Shaping a nanobody against a DUF1579 domain

The surface this nanobody covers is made mostly of beta strands, where nonpolar side chains lie among small polar residues and glutamates. It belongs to a DUF1579 domain-containing protein from Planctomycetota. Every structure described here, and every effect on binding, is predicted by computation and has not been measured.

Target sequence: MEVTPCLDCLSAPAGTWTGLRVNPVSGESFPMSVEIDDGGRQFIGTVQTDEITFWRFSGHVVDGADFTADERAEWESALGREVTADLLLIEFEPETKLEGHFIRGTFRACIEDDAMTGIQVDGEYQHEFSLLWQS

Starting nanobody: QVQLQESGGGLVQPGGSLRLSCAASGSISNINFVGWYRQAPGKQREPVAISLIGGKTRYAEPVKGRFTISRDNAQNKVYLQMNSLKPEDTAVYYCWLFNPRTVTISWGQGTQVTVSS

Numbering runs sequentially along each chain and follows no antibody scheme. Each round makes a mutation in the running best and is judged against it.

Round 1 makes p.Gly54Leu in CDR2, and it comes out ahead in the prediction. The starting nanobody cannot be placed reliably on the target, whereas the mutant can, with Leu54 just grazing target Ala115 and Thr117. Such light contact hardly explains the gain; replacing a flexible glycine may also steady the loop. The mutation is carried forward.

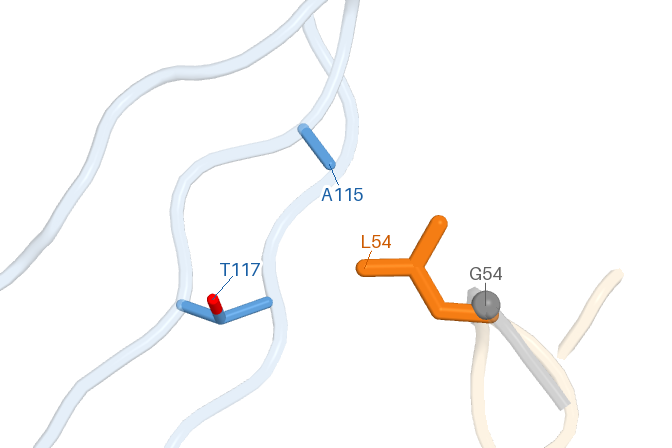
The p.Gly54Leu site beside target Ala115 and Thr117, with the old residue gray, the new one orange and the target's residues blue. Each close-up shows one of several predicted models, with close polar atoms joined by dashes; the text follows the consensus of the predictions, so the two can differ.

In round 2, p.Ile53Pro is strongly disfavored by the calculation. Ile53 of CDR2 rests against target Ala115, Thr117, Ser130 and Leu131, and with proline the complex has no dependable arrangement. Proline restricts the backbone and lacks an amide hydrogen, so it may distort the loop as well as remove isoleucine's packing.

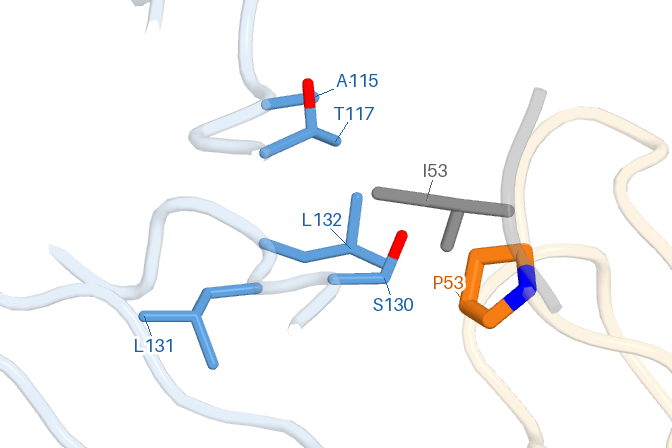
The p.Ile53Pro site with target Ala115, Thr117, Ser130, Leu131 and Leu132.

Round 3 tries p.Ile53His, which also falls far behind in the prediction. Isoleucine's fit against those strands again gives way to an uncertain placement. A flat, polar imidazole probably suits this spot less well than an aliphatic side chain does.

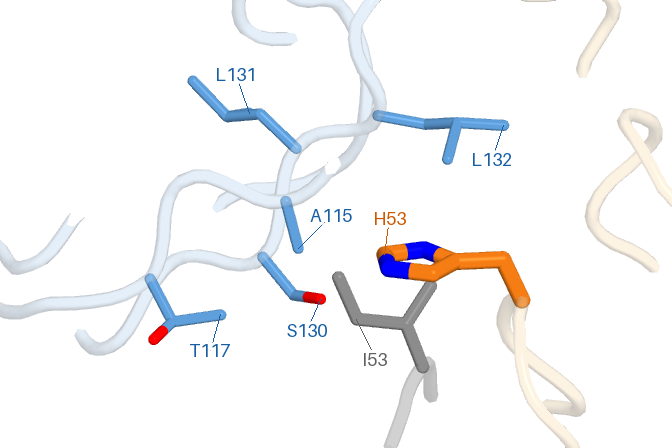
The p.Ile53His site with target Ala115, Thr117, Ser130, Leu131 and Leu132.

Round 4 brings p.Tyr59Trp, predicted to be very harmful. Tyr59 in CDR2 only brushes target Pro24, yet the tryptophan variant has no trustworthy docking position. The contacts do not explain so large a loss, and tyrosine stays.

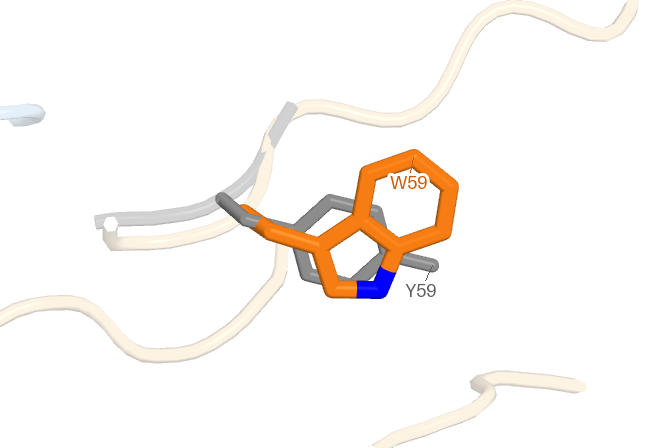
The p.Tyr59Trp site, with no target residue near enough to be drawn.

In round 5, p.Ile105Tyr outperforms the running best in silico by a wide margin. Ile105 in CDR3 has no lasting contact with the target, while Tyr105 forms a hydrogen bond to target Ser29. Tyrosine's longer reach and hydroxyl group plausibly help, although that bond need not be the whole reason. Tyr105 joins Leu54 in the running best.

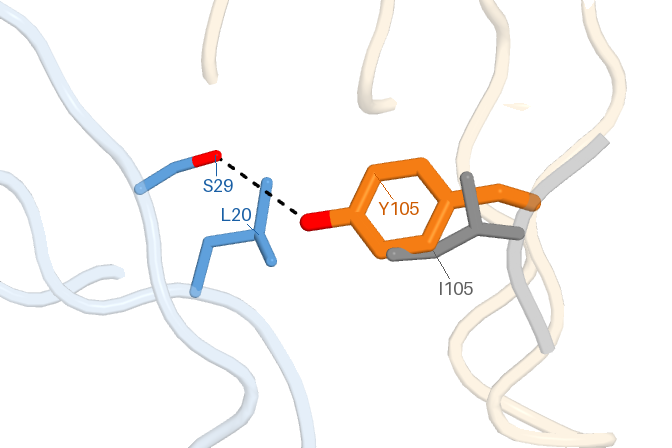
The p.Ile105Tyr site with target Leu20 and Ser29.

Round 6 makes p.Phe33Gln, and the calculation disfavors it heavily. Phe33 in CDR1 lies across target Gly19, Leu20, Ser130 and Leu132; with glutamine, no reliable complex emerges. Glycine leaves room on a strand for a broad ring to settle, and a flexible, polar side chain is probably a poor substitute.

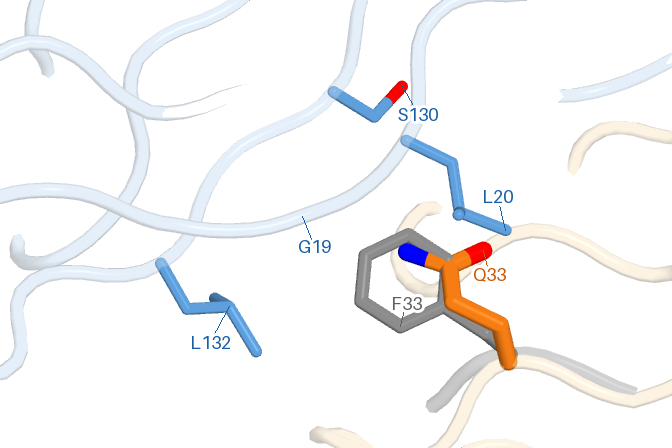
The p.Phe33Gln variant laid onto the earlier design's pose, with target Gly19, Leu20, Ser130 and Leu132.

With p.Trp96Leu, round 7 underperforms badly in silico. Trp96 in CDR3 leans on target Leu20, but leucine keeps no steady hold on the target, and binder Asn32 also loses its contact with target Leu132. The smaller side chain seems unable to span the gap that the indole fills.

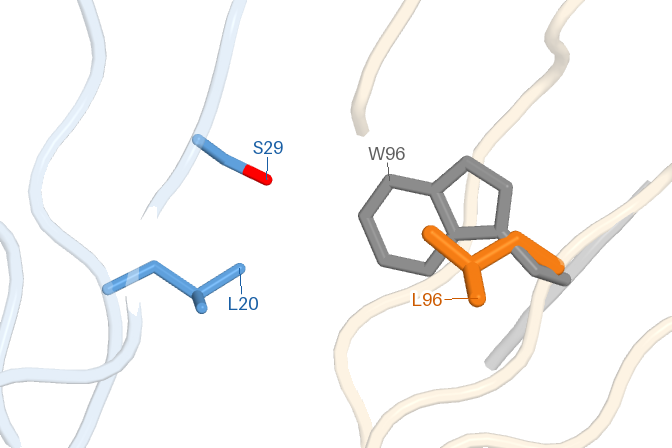
The p.Trp96Leu site with target Leu20 and Ser29.

Round 8 tries p.Trp96Thr, which likewise comes out far behind in the prediction. Threonine also loses touch with target Leu20, and a new hydrogen bond from binder Tyr37 to target Ser29 does not compensate. Since both a nonpolar and a polar replacement fall short, tryptophan's size probably matters. Trp96 is retained.

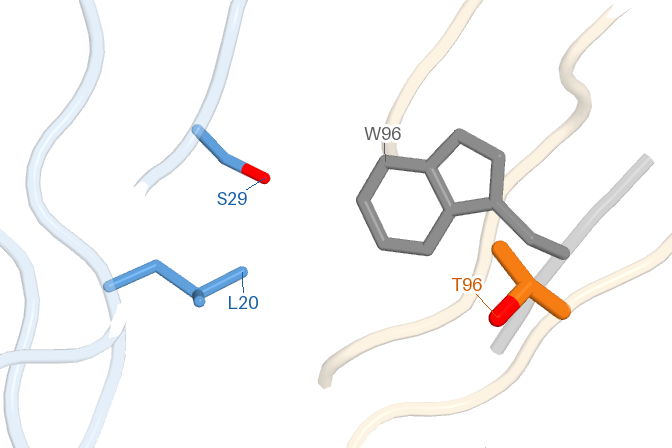
The p.Trp96Thr site with target Leu20 and Ser29.

In round 9, p.Asn32Ile in CDR1 is predicted to be harmless, with no real gain. Either side chain sits against target Leu132, suggesting that polarity matters little here. Binder Ile50 gains contact with target Val22, and the backbones of binder Glu61 and target Val25 form a hydrogen bond, without shifting the outcome. Asn32 stays.

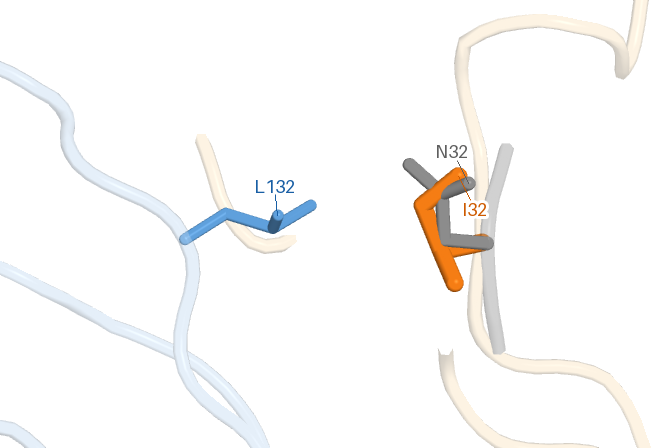
The p.Asn32Ile site with target Leu132.

Round 10 makes p.Leu52Met in CDR2 and comes out about level in the prediction. Both side chains meet target Val22, which binder Ile50 also touches in the mutant. Nonpolar residues of similar size appear to do the same job, and the running best keeps Leu52.

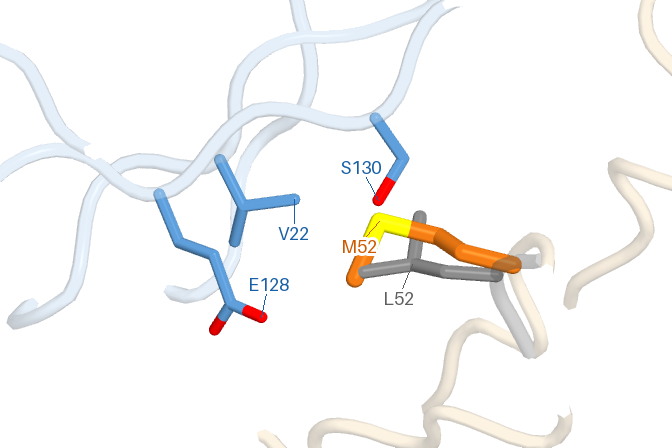
The p.Leu52Met site with target Val22, Glu128 and Ser130.

Round 11 introduces p.Ile53Leu, which is favored by the calculation. In the running best, Ile53 contacts target Thr117, Ser130 and Leu132. Leu53 lies along target Ser130, Leu131 and Leu132 and adds a backbone hydrogen bond to Ser130. Moving the side chain's branch away from the backbone may let CDR2 settle against this strand.

Elsewhere, binder Pro100 gains contact with target Leu132 as binder Asn32 loses it. The backbone hydrogen bond between Pro100 and target Thr18 disappears, as does the bond from binder Tyr105 to target Ser29, so neither seems essential. Leu53 is carried forward.

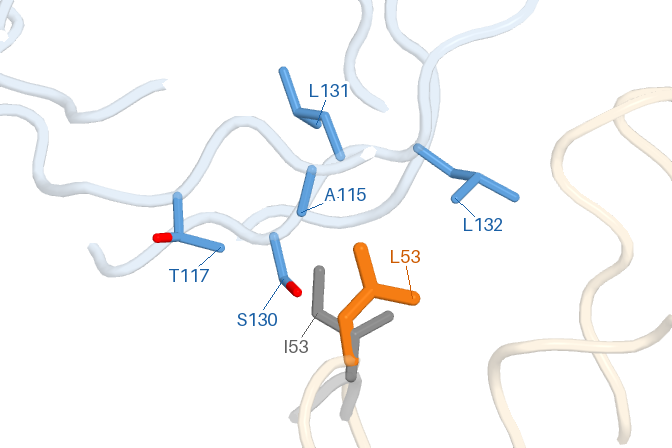
The p.Ile53Leu site with target Ala115, Thr117, Ser130, Leu131 and Leu132.

In round 12, p.Arg101His performs about the same in silico. Arg101 in CDR3 skims target Leu132, Trp133 and Gln134, while histidine rests against Gln134 and hydrogen bonds to it. That polar contact may do little more than replace bonds to water. Arg101 remains.

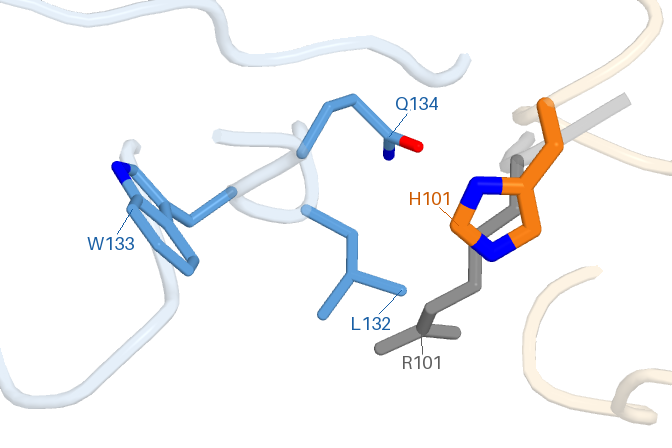
The p.Arg101His site with target Leu132, Trp133 and Gln134.

Round 13 tests p.Phe33Leu, predicted to be very harmful. Leucine still covers target Gly19 and Leu20 but no longer reaches Ser130. Binder Ile31 picks up target Leu132, and binder Pro100 trades its packing against target Thr18 for a backbone hydrogen bond. Together with the glutamine result, this suggests that position 33 needs the ring's breadth as well as its nonpolar character.

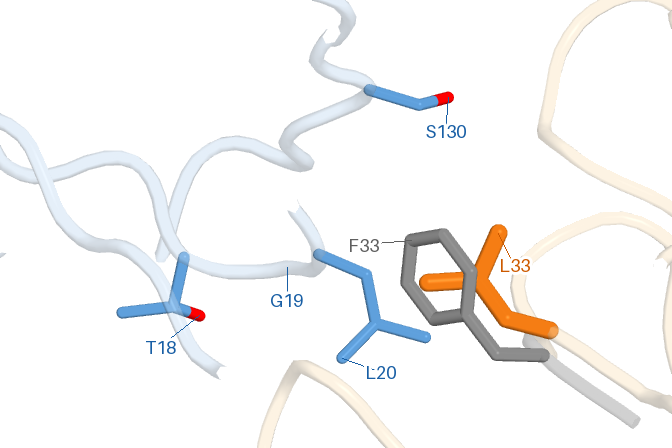
The p.Phe33Leu site with target Thr18, Gly19, Leu20 and Ser130.

In round 14, p.Leu53Asp lands far behind in the prediction. Aspartate keeps contact with target Leu132 but gives up the packing against Ser130 and Leu131 and the backbone hydrogen bond. Binder Asn32 and Phe33 now touch target Leu132, while binder Pro100 leaves it and regains its bond to target Thr18. Partly burying a charge is probably costly, consistent with a preference for an aliphatic residue here.

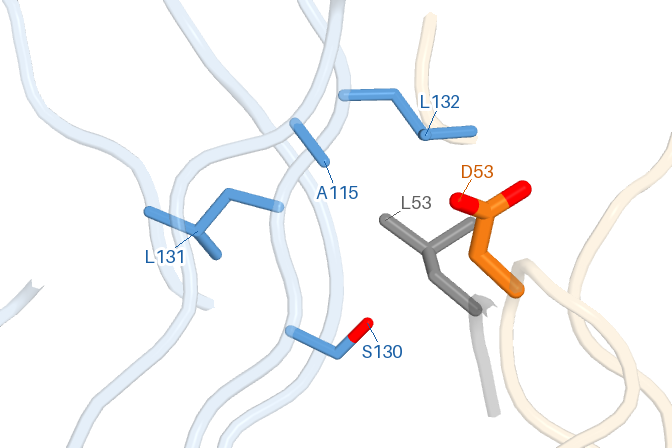
The p.Leu53Asp site with target Ala115, Ser130, Leu131 and Leu132.

Round 15 makes p.Pro100Gln, which underperforms sharply in silico. Pro100 in CDR3 fits against target Thr18 and Leu132. Glutamine holds Thr18, adding a backbone hydrogen bond, but loses Leu132. Target Ser130 also loses its packing with binder Leu52 and its bond to binder Leu53. New hydrogen bonds, linking binder Arg101 to target Gln134 and binder Tyr105 to target Ser29, do not offset this. Proline's rigid ring may help seat the neighboring loops.

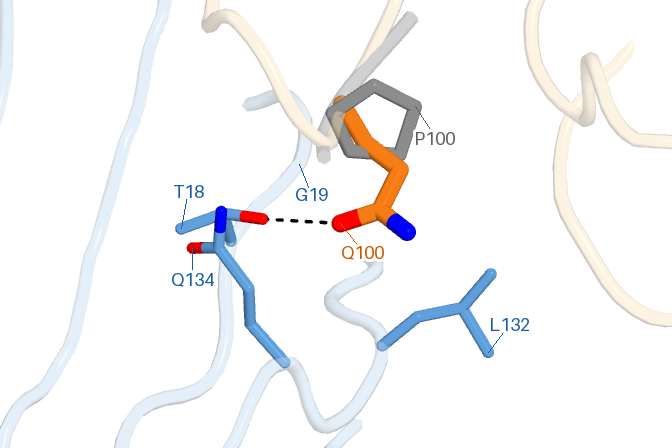
The p.Pro100Gln site with target Thr18, Gly19, Leu132 and Gln134.

The best design overall is p.Ile53Leu/p.Gly54Leu/p.Ile105Tyr. It comes out far ahead of the start in the prediction, and its interface is modelled with confidence.

Final nanobody: QVQLQESGGGLVQPGGSLRLSCAASGSISNINFVGWYRQAPGKQREPVAISLLLGKTRYAEPVKGRFTISRDNAQNKVYLQMNSLKPEDTAVYYCWLFNPRTVTYSWGQGTQVTVSS

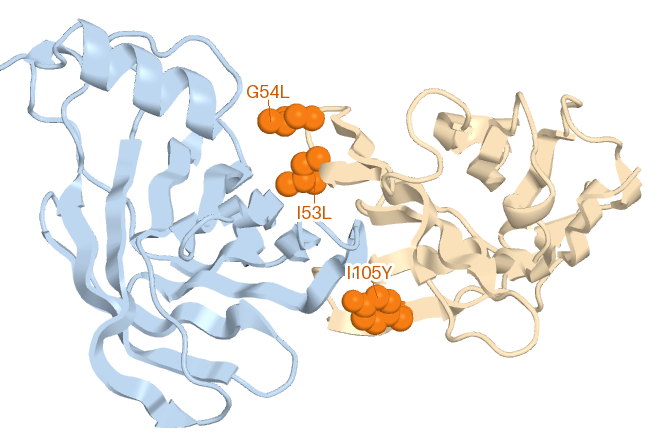
The final complex, with the target pale blue, the binder pale orange and the side chains of p.Ile53Leu/p.Gly54Leu/p.Ile105Tyr as orange spheres.

Against this target, the predictions favor broad, nonpolar coverage of the strands. The binder's aromatic Phe33, Trp96 and Phe98 gather around target Leu20, with both phenylalanines also over Gly19. Binder Leu53 follows target Ser130 to Leu132, and binder Pro100 spans target Thr18 and Leu132. Binder Ile50 and Leu52 cover target Val22, with methionine serving about equally at 52. Binder Lys56 and Arg58 form salt bridges with target Glu128, and framework Pro47 meets target Gly27 and Glu28, although positions 47, 50, 56, 58 and 98 are untested.

The calculations also favor leucine at binder position 54 and tyrosine at 59 and 105, for reasons the final contacts leave unclear, while 32 and 101 tolerate the replacements tried. They argue against shrinking the aromatics at 33 and 96, putting proline, histidine or aspartate at 53, and exchanging the proline at 100 for glutamine, even when new hydrogen bonds appear in return.